Engineer: An exposed phenylalanine stands out on one helix of our target, very short patch repair endonuclease.

The target sequence is: MQAVKSRDTAPEKAIRSLLFKKGFRYRIDCRPIEELNRRADILFKSAKIAIFIDGCFWHGCPIHGSQAKSNAAFWMEKIKHNQERDLDTNMKLAQAGWTVIRIWEHEEPEKAVERIIEIFERRKPNP

The starting design, an 87-residue minibinder, is: NIVSEFMKELREYIKIVEKEAESTDDEDIVISRYDEFMELKFDYKLVMKYLKPKLSEKELKELENLYEEAKKELKRLAEEVKRRRRQ

Co-folded model of the target and the binder:
């Protein structure tokens, strides 16, 4: 379940720390656009990059694996809901000129940061 | 298990919102907690739809109480923020 905003998780803290050490400055828990009632976990406002760190609690973990056989209809509907919500969020942000980066909590923070920086470098404003 | 993890999320939500209701005057926090609650509401309905027959009477009552408490605490947060901003 990813309904409740988590406190600073160890992966989230690691990503923020690595970005900060590399000279990046960002906002946290901010709305990229007013019309969307969603807060990005990390936001580069001038580059229009919104980063969502998705809880890995339900991401193929042993709990999901052990529950899936007996709860398939529940998971089908929950996954469909999450996919529809994420797609809607991504579409609205893209229409407003934002780049969305989604990172799972199980991703290695260093590799996640490398991906963020690669995208940031490509997103540089054009003259 | 799904239900025990969901009740844990409800308890954490209640704890956060209860603490914020004591001190904040920030309307953006109320909006954020409302959005989170709408996801909890969806999850609650899904649990009741598919998993209710698997719950003991005790578990079901505890789940229902936590959900209603979360709803009540969100209302209290909204009311307290509104009161503080009028001062």

Analyst: That is target Phe74, surrounded by binder Ile2 from helix 1 and Leu46, Val47, Tyr50 and Leu51 from helix 2. The structures and binding effects here, however believable, are computed rather than measured. Each variant puts one binder mutation into the reference, meaning the best design so far.

Engineer: Suppose I claim that E5K binds better than the starting design. Do you agree?

Analyst: I disagree; predicted binding is about equal. On helix 1, Glu5 has no lasting contact, and lysine only grazes target Trp58. Some packing against target Ala3 and Val4 disappears without evident cost.

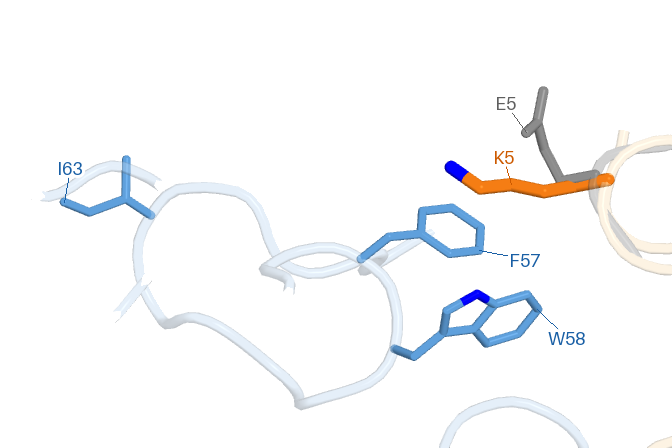
E5K is shown with the old side chain gray, the new one orange, and target Phe57, Trp58 and Ile63 blue. Dashes in these pictures mark polar contacts in a single prediction; a bond that most other predictions lack is treated as absent in the text.

Engineer: What is the net effect of D35H?

Analyst: None is predicted. On helix 2, histidine keeps aspartate's packing against target Asn37 and adds a hydrogen bond to it. However, the binder shifts and loses contacts with target Ala3 and Val4, which may offset that bond.

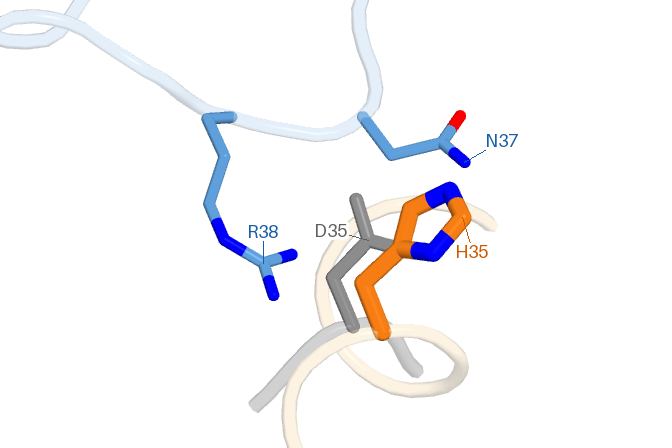
D35H is shown with target Asn37 and Arg38.

Engineer: Does binding rise after E36L?

Analyst: No, it stays flat in the prediction. Glu36 on helix 2 skims target Ala3, Val4 and Lys5. Leucine settles against the first two, and binder Glu9 gains a hydrogen bond to the backbone of target Met1, but binder Glu39 leaves target Ala3.

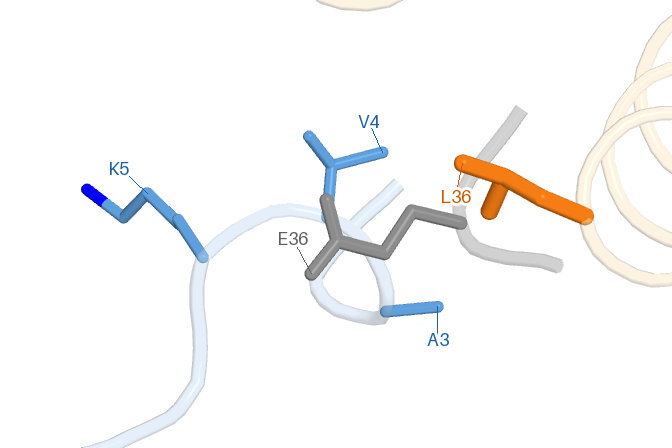
E36L is shown with target Ala3, Val4 and Lys5.

Engineer: Would F42L improve, impair or maintain binding?

Analyst: It is expected to impair it. Both side chains rest on target His81 from helix 2, but with leucine, binder Glu39 stops packing against target Arg85, and binder Leu40 against target Val4. The cost may lie with those neighbours.

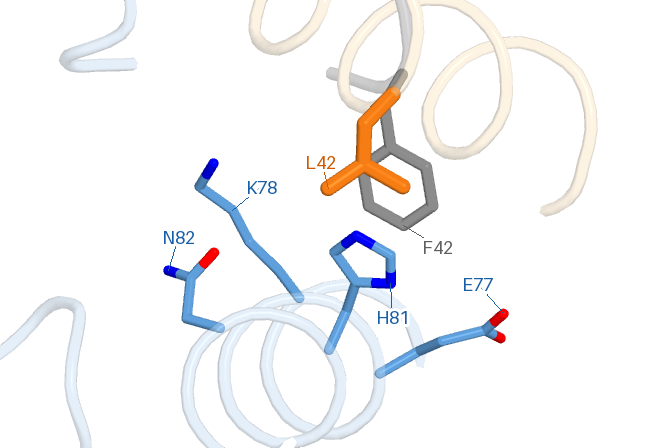
F42L is shown with target Glu77, Lys78, His81 and Asn82.

Engineer: Y50R makes a better binder than the reference. Agree or disagree?

Analyst: Disagree; the two are modelled as about equal. Arginine preserves this helix 2 tyrosine's packing against target Ala73 and Phe74, and trades its hydrogen bond to target Glu77 for a salt bridge. Either seems to supply a nonpolar stem and a polar tip.

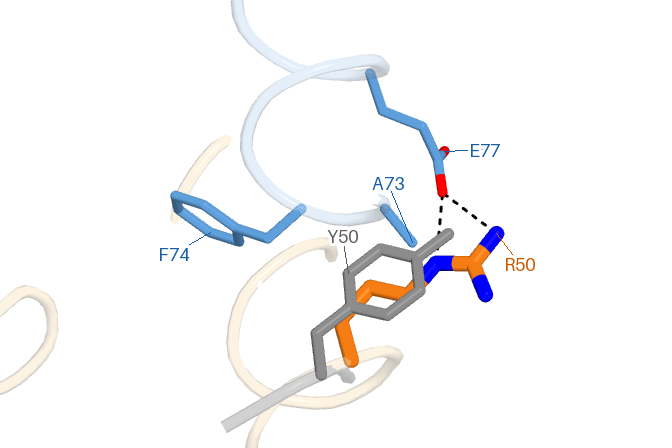
Y50R is shown with target Ala73, Phe74 and Glu77.

Engineer: What does I31M do on balance?

Analyst: It has no net effect on computed binding. Isoleucine and methionine both lie against target Arg31 from helix 2, so branching appears unimportant here.

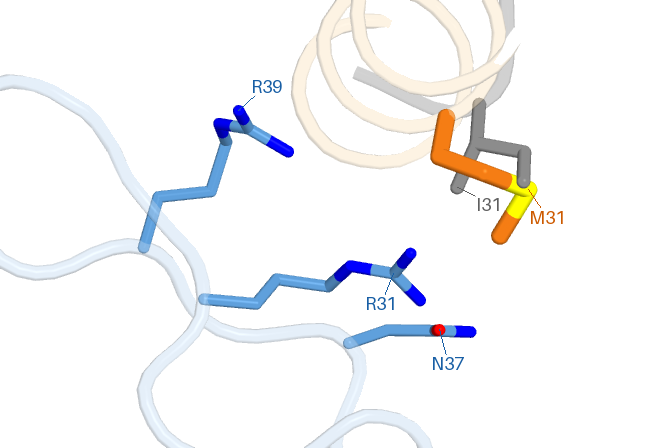
I31M is shown with target Arg31, Asn37 and Arg39.

Engineer: Can you determine whether binding rises with S32Y?

Analyst: It is predicted to stay level. Serine on helix 2 already meets target Arg39, and the larger tyrosine finds no additional partner. Binder Glu39 also loses its packing against target His81.

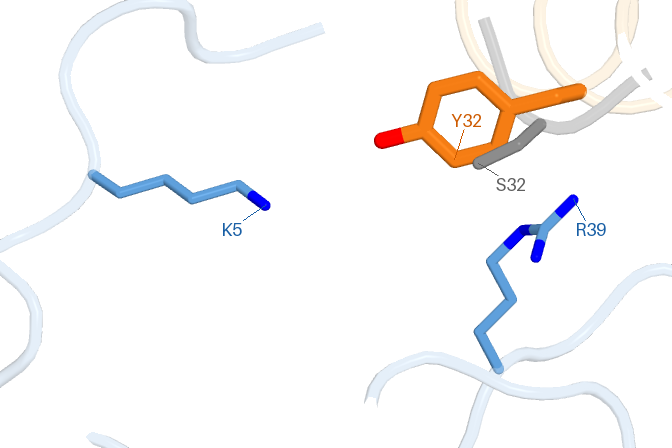
S32Y is shown with target Lys5 and Arg39.

Engineer: What is your estimate for D43T?

Analyst: It improves predicted binding and becomes the reference. Asp43 on helix 2 touches target Met1 and forms a salt bridge with target Lys78. Threonine instead hydrogen bonds to that lysine and packs against Trp58 in a target loop. Binder Phe6 and Glu9 also engage the tryptophan, through packing and a hydrogen bond respectively, while binder Asp35 gains a salt bridge to target Arg85. Threonine's methyl and hydroxyl plausibly suit a spot between an aromatic ring and a charge.

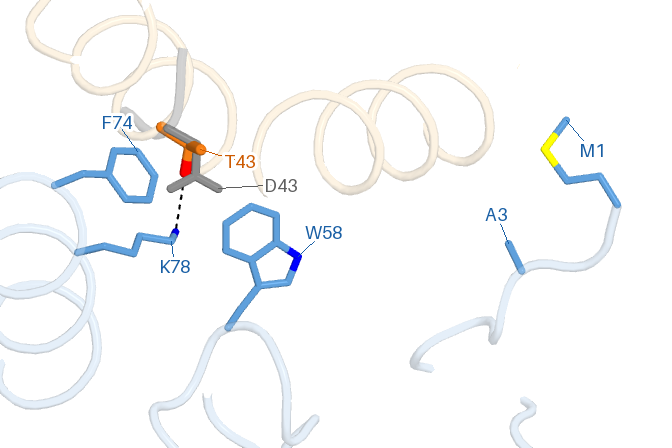
D43T is shown with target Met1, Trp58, Phe74 and Lys78.

Engineer: Would you agree that D28Q binds better than this new reference?

Analyst: No, it is predicted to bind worse. Asp28 on helix 2 forms a salt bridge with target Arg31, whereas neutral glutamine merely brushes target Arg31 and Glu34. The bridge from binder Asp35 to target Arg85 also goes, so lost charge pairing is the likely cause.

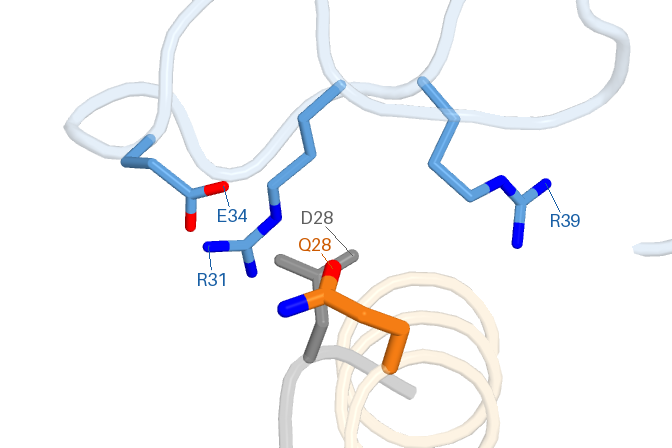
D28Q is shown with target Arg31, Glu34 and Arg39.

Engineer: What is the net result of F42Q?

Analyst: Modelled binding is essentially unchanged. Glutamine takes over phenylalanine's contact with target His81, so a ring seems unnecessary. Leucine keeps that contact too yet fares worse, perhaps because it disturbs its neighbours, though that comparison uses the earlier reference.

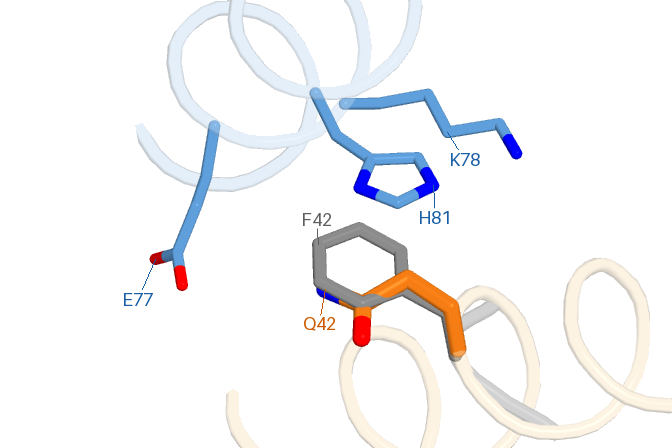
F42Q is shown with target Glu77, Lys78 and His81.

Engineer: Does binding go up with I2F?

Analyst: No, predicted binding falls sharply. Ile2, at the start of helix 1, nestles among target Trp58, Asn71, Phe74 and Trp75. Phenylalanine keeps the three aromatic partners but loses the asparagine, and binder Glu9 and Thr43 lose their contacts with target Trp58. The bulkier ring probably fits this cluster poorly.

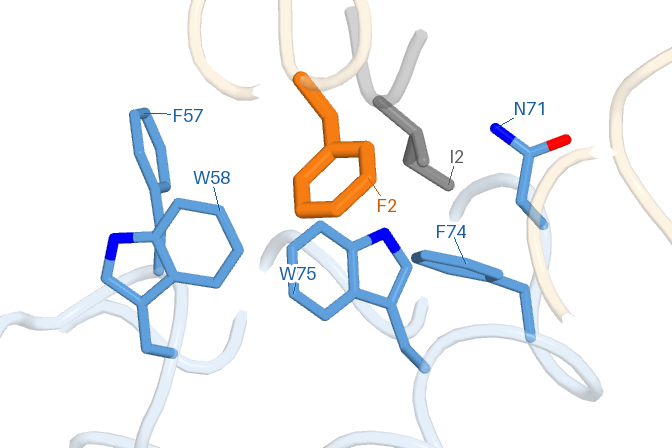
I2F is shown with target Trp58, Asn71, Phe74 and Trp75.

Engineer: Is E12M likely to help, hurt or maintain binding?

Analyst: It is expected to maintain it. Glu12 on helix 1 has packing and a salt bridge with target Lys5, while methionine lies against target Ser6 instead. The exchange appears even.

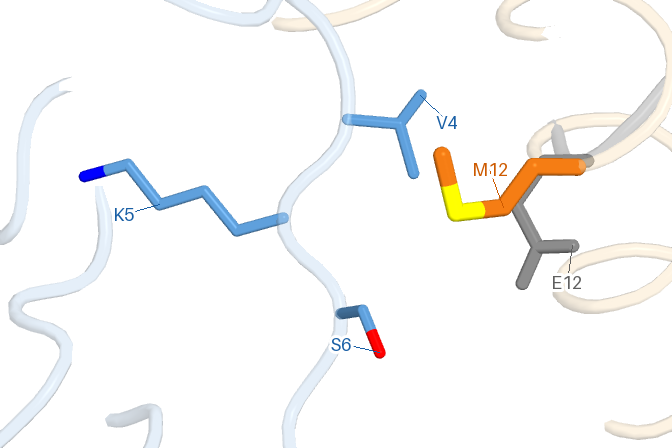
E12M is shown with target Val4, Lys5 and Ser6.

Engineer: Say I claim that K8R beats the reference.

Analyst: I disagree; computed binding is about the same. Neither side chain holds on to the target from this helix 1 position, and a new contact between binder Glu5 and target Trp58 brings no clear benefit.

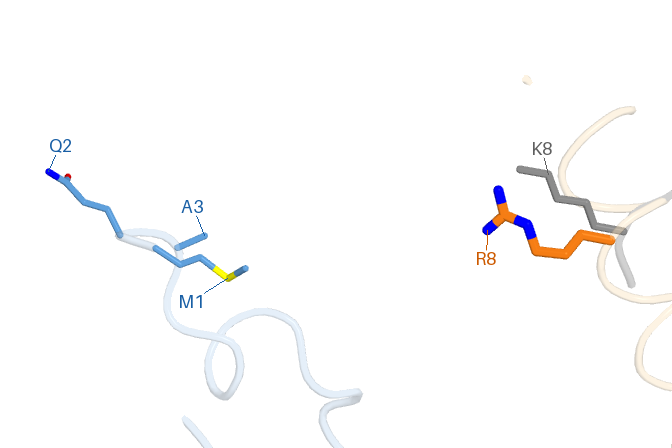
K8R is shown with target Met1, Gln2 and Ala3.

Engineer: What is the overall effect of E12S?

Analyst: No net change is predicted. Serine replaces the salt bridge to target Lys5 with a hydrogen bond to target Ser6, and binder Asp28 gains a backbone hydrogen bond with target Arg39. Together with the methionine variant, this suggests a tolerant position.

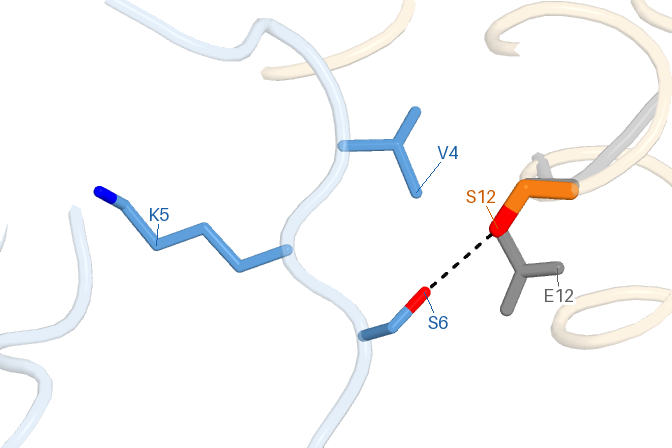
E12S is shown with target Val4, Lys5 and Ser6.

Engineer: Does K49R raise binding?

Analyst: No, modelled binding stays flat. Lysine and arginine each form a salt bridge from helix 2 to target Glu77, so either positive group seems to serve.

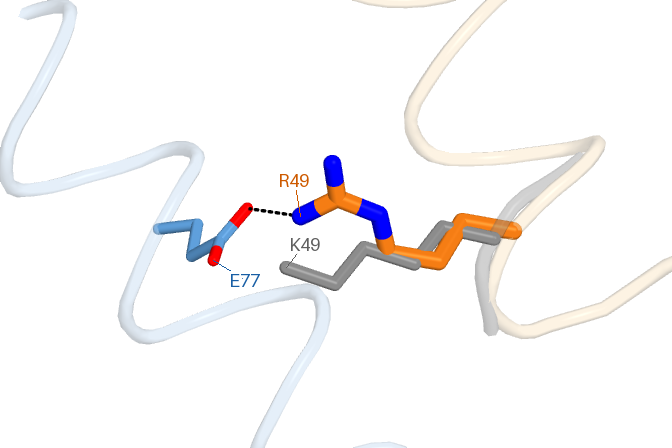
K49R is shown with target Glu77.

Engineer: How do you expect E39D to affect binding?

Analyst: It likely maintains it, by the prediction. On helix 2, the shorter acid keeps the hydrogen bond to target His81 and the salt bridge to target Arg85, though it no longer packs against the histidine. Elsewhere, binder Asp35 gains a bridge to target Arg38, while binder Leu51 leaves target Asn71.

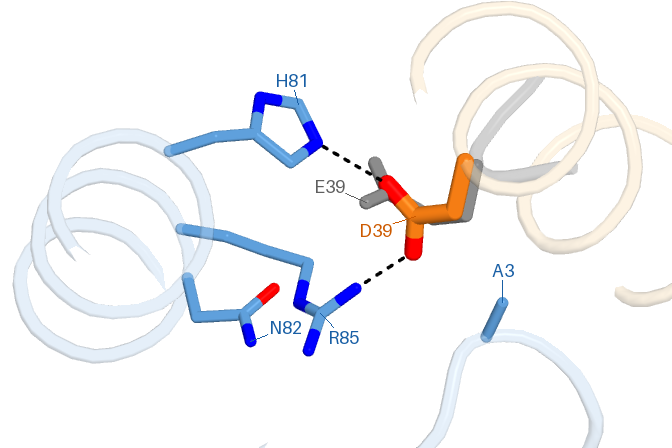
E39D is shown with target His81, Asn82 and Arg85.

Engineer: R33E makes a better binder than the reference. Agree or disagree?

Analyst: Agree; it is predicted to bind better and becomes the reference. Arg33 on helix 2 puts a positive charge near target Arg7 and Arg39, whereas glutamate forms salt bridges with both. Turning repulsion into attraction probably explains the gain. Binder Ile16 and Glu20 also reach target Ser6, and binder Ser32 adds a backbone hydrogen bond with target Arg39.

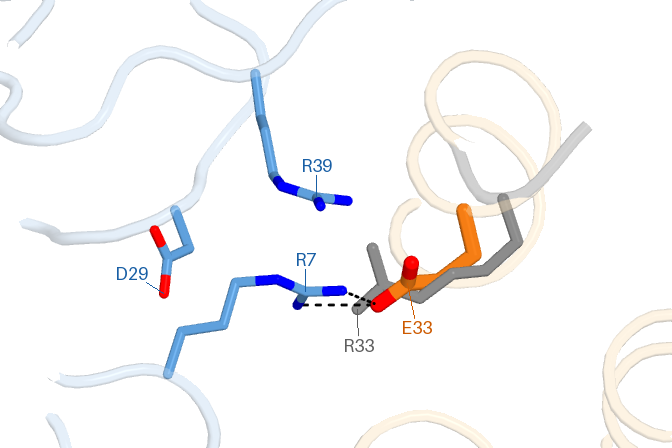
R33E is shown with target Arg7, Asp29 and Arg39.

Engineer: What net effect does K54Q have?

Analyst: None on predicted binding. Glutamine on helix 2 keeps lysine's hydrogen bond to target Asn71, suggesting that the charge is dispensable. Binder Glu20 loses its bond to target Ser6 without apparent penalty.

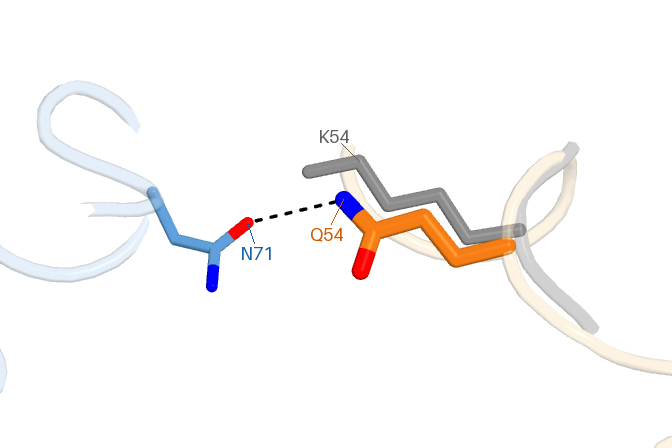
K54Q is shown with target Asn71.

Engineer: Which design is best overall?

Analyst: The one carrying D43T and R33E. It is predicted to bind far better than the start, with a confidently modelled interface.

Its sequence is: NIVSEFMKELREYIKIVEKEAESTDDEDIVISEYDEFMELKFTYKLVMKYLKPKLSEKELKELENLYEEAKKELKRLAEEVKRRRRQ

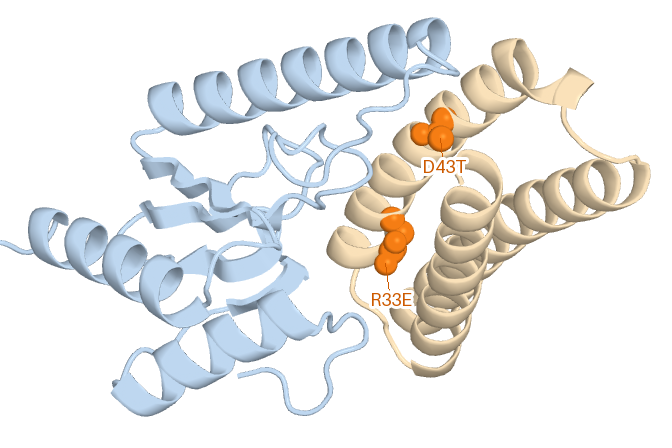
The final complex is shown with the target pale blue, the binder pale orange, and the side chains changed by D43T and R33E as orange spheres.

Engineer: So what does this target want from a binder?

Analyst: The predictions favor a close fit around target Trp58, Phe74 and Trp75. That means isoleucine at binder position 2, a small neutral threonine at 43, and nonpolar packing from binder Phe6, Leu46, Val47 and Leu51, although no variant probes those four.

They also favor acids facing the target's arginines: binder Asp28 for target Arg31, binder Glu33 for target Arg7 and Arg39, and either acid at binder position 39 for target Arg85. Binder positions 12, 31, 49, 50 and 54 accept the alternatives discussed, without gain. The predictions argue against a bulky ring at binder position 2, removing the charge at 28, a positive charge at 33, and leucine at 42.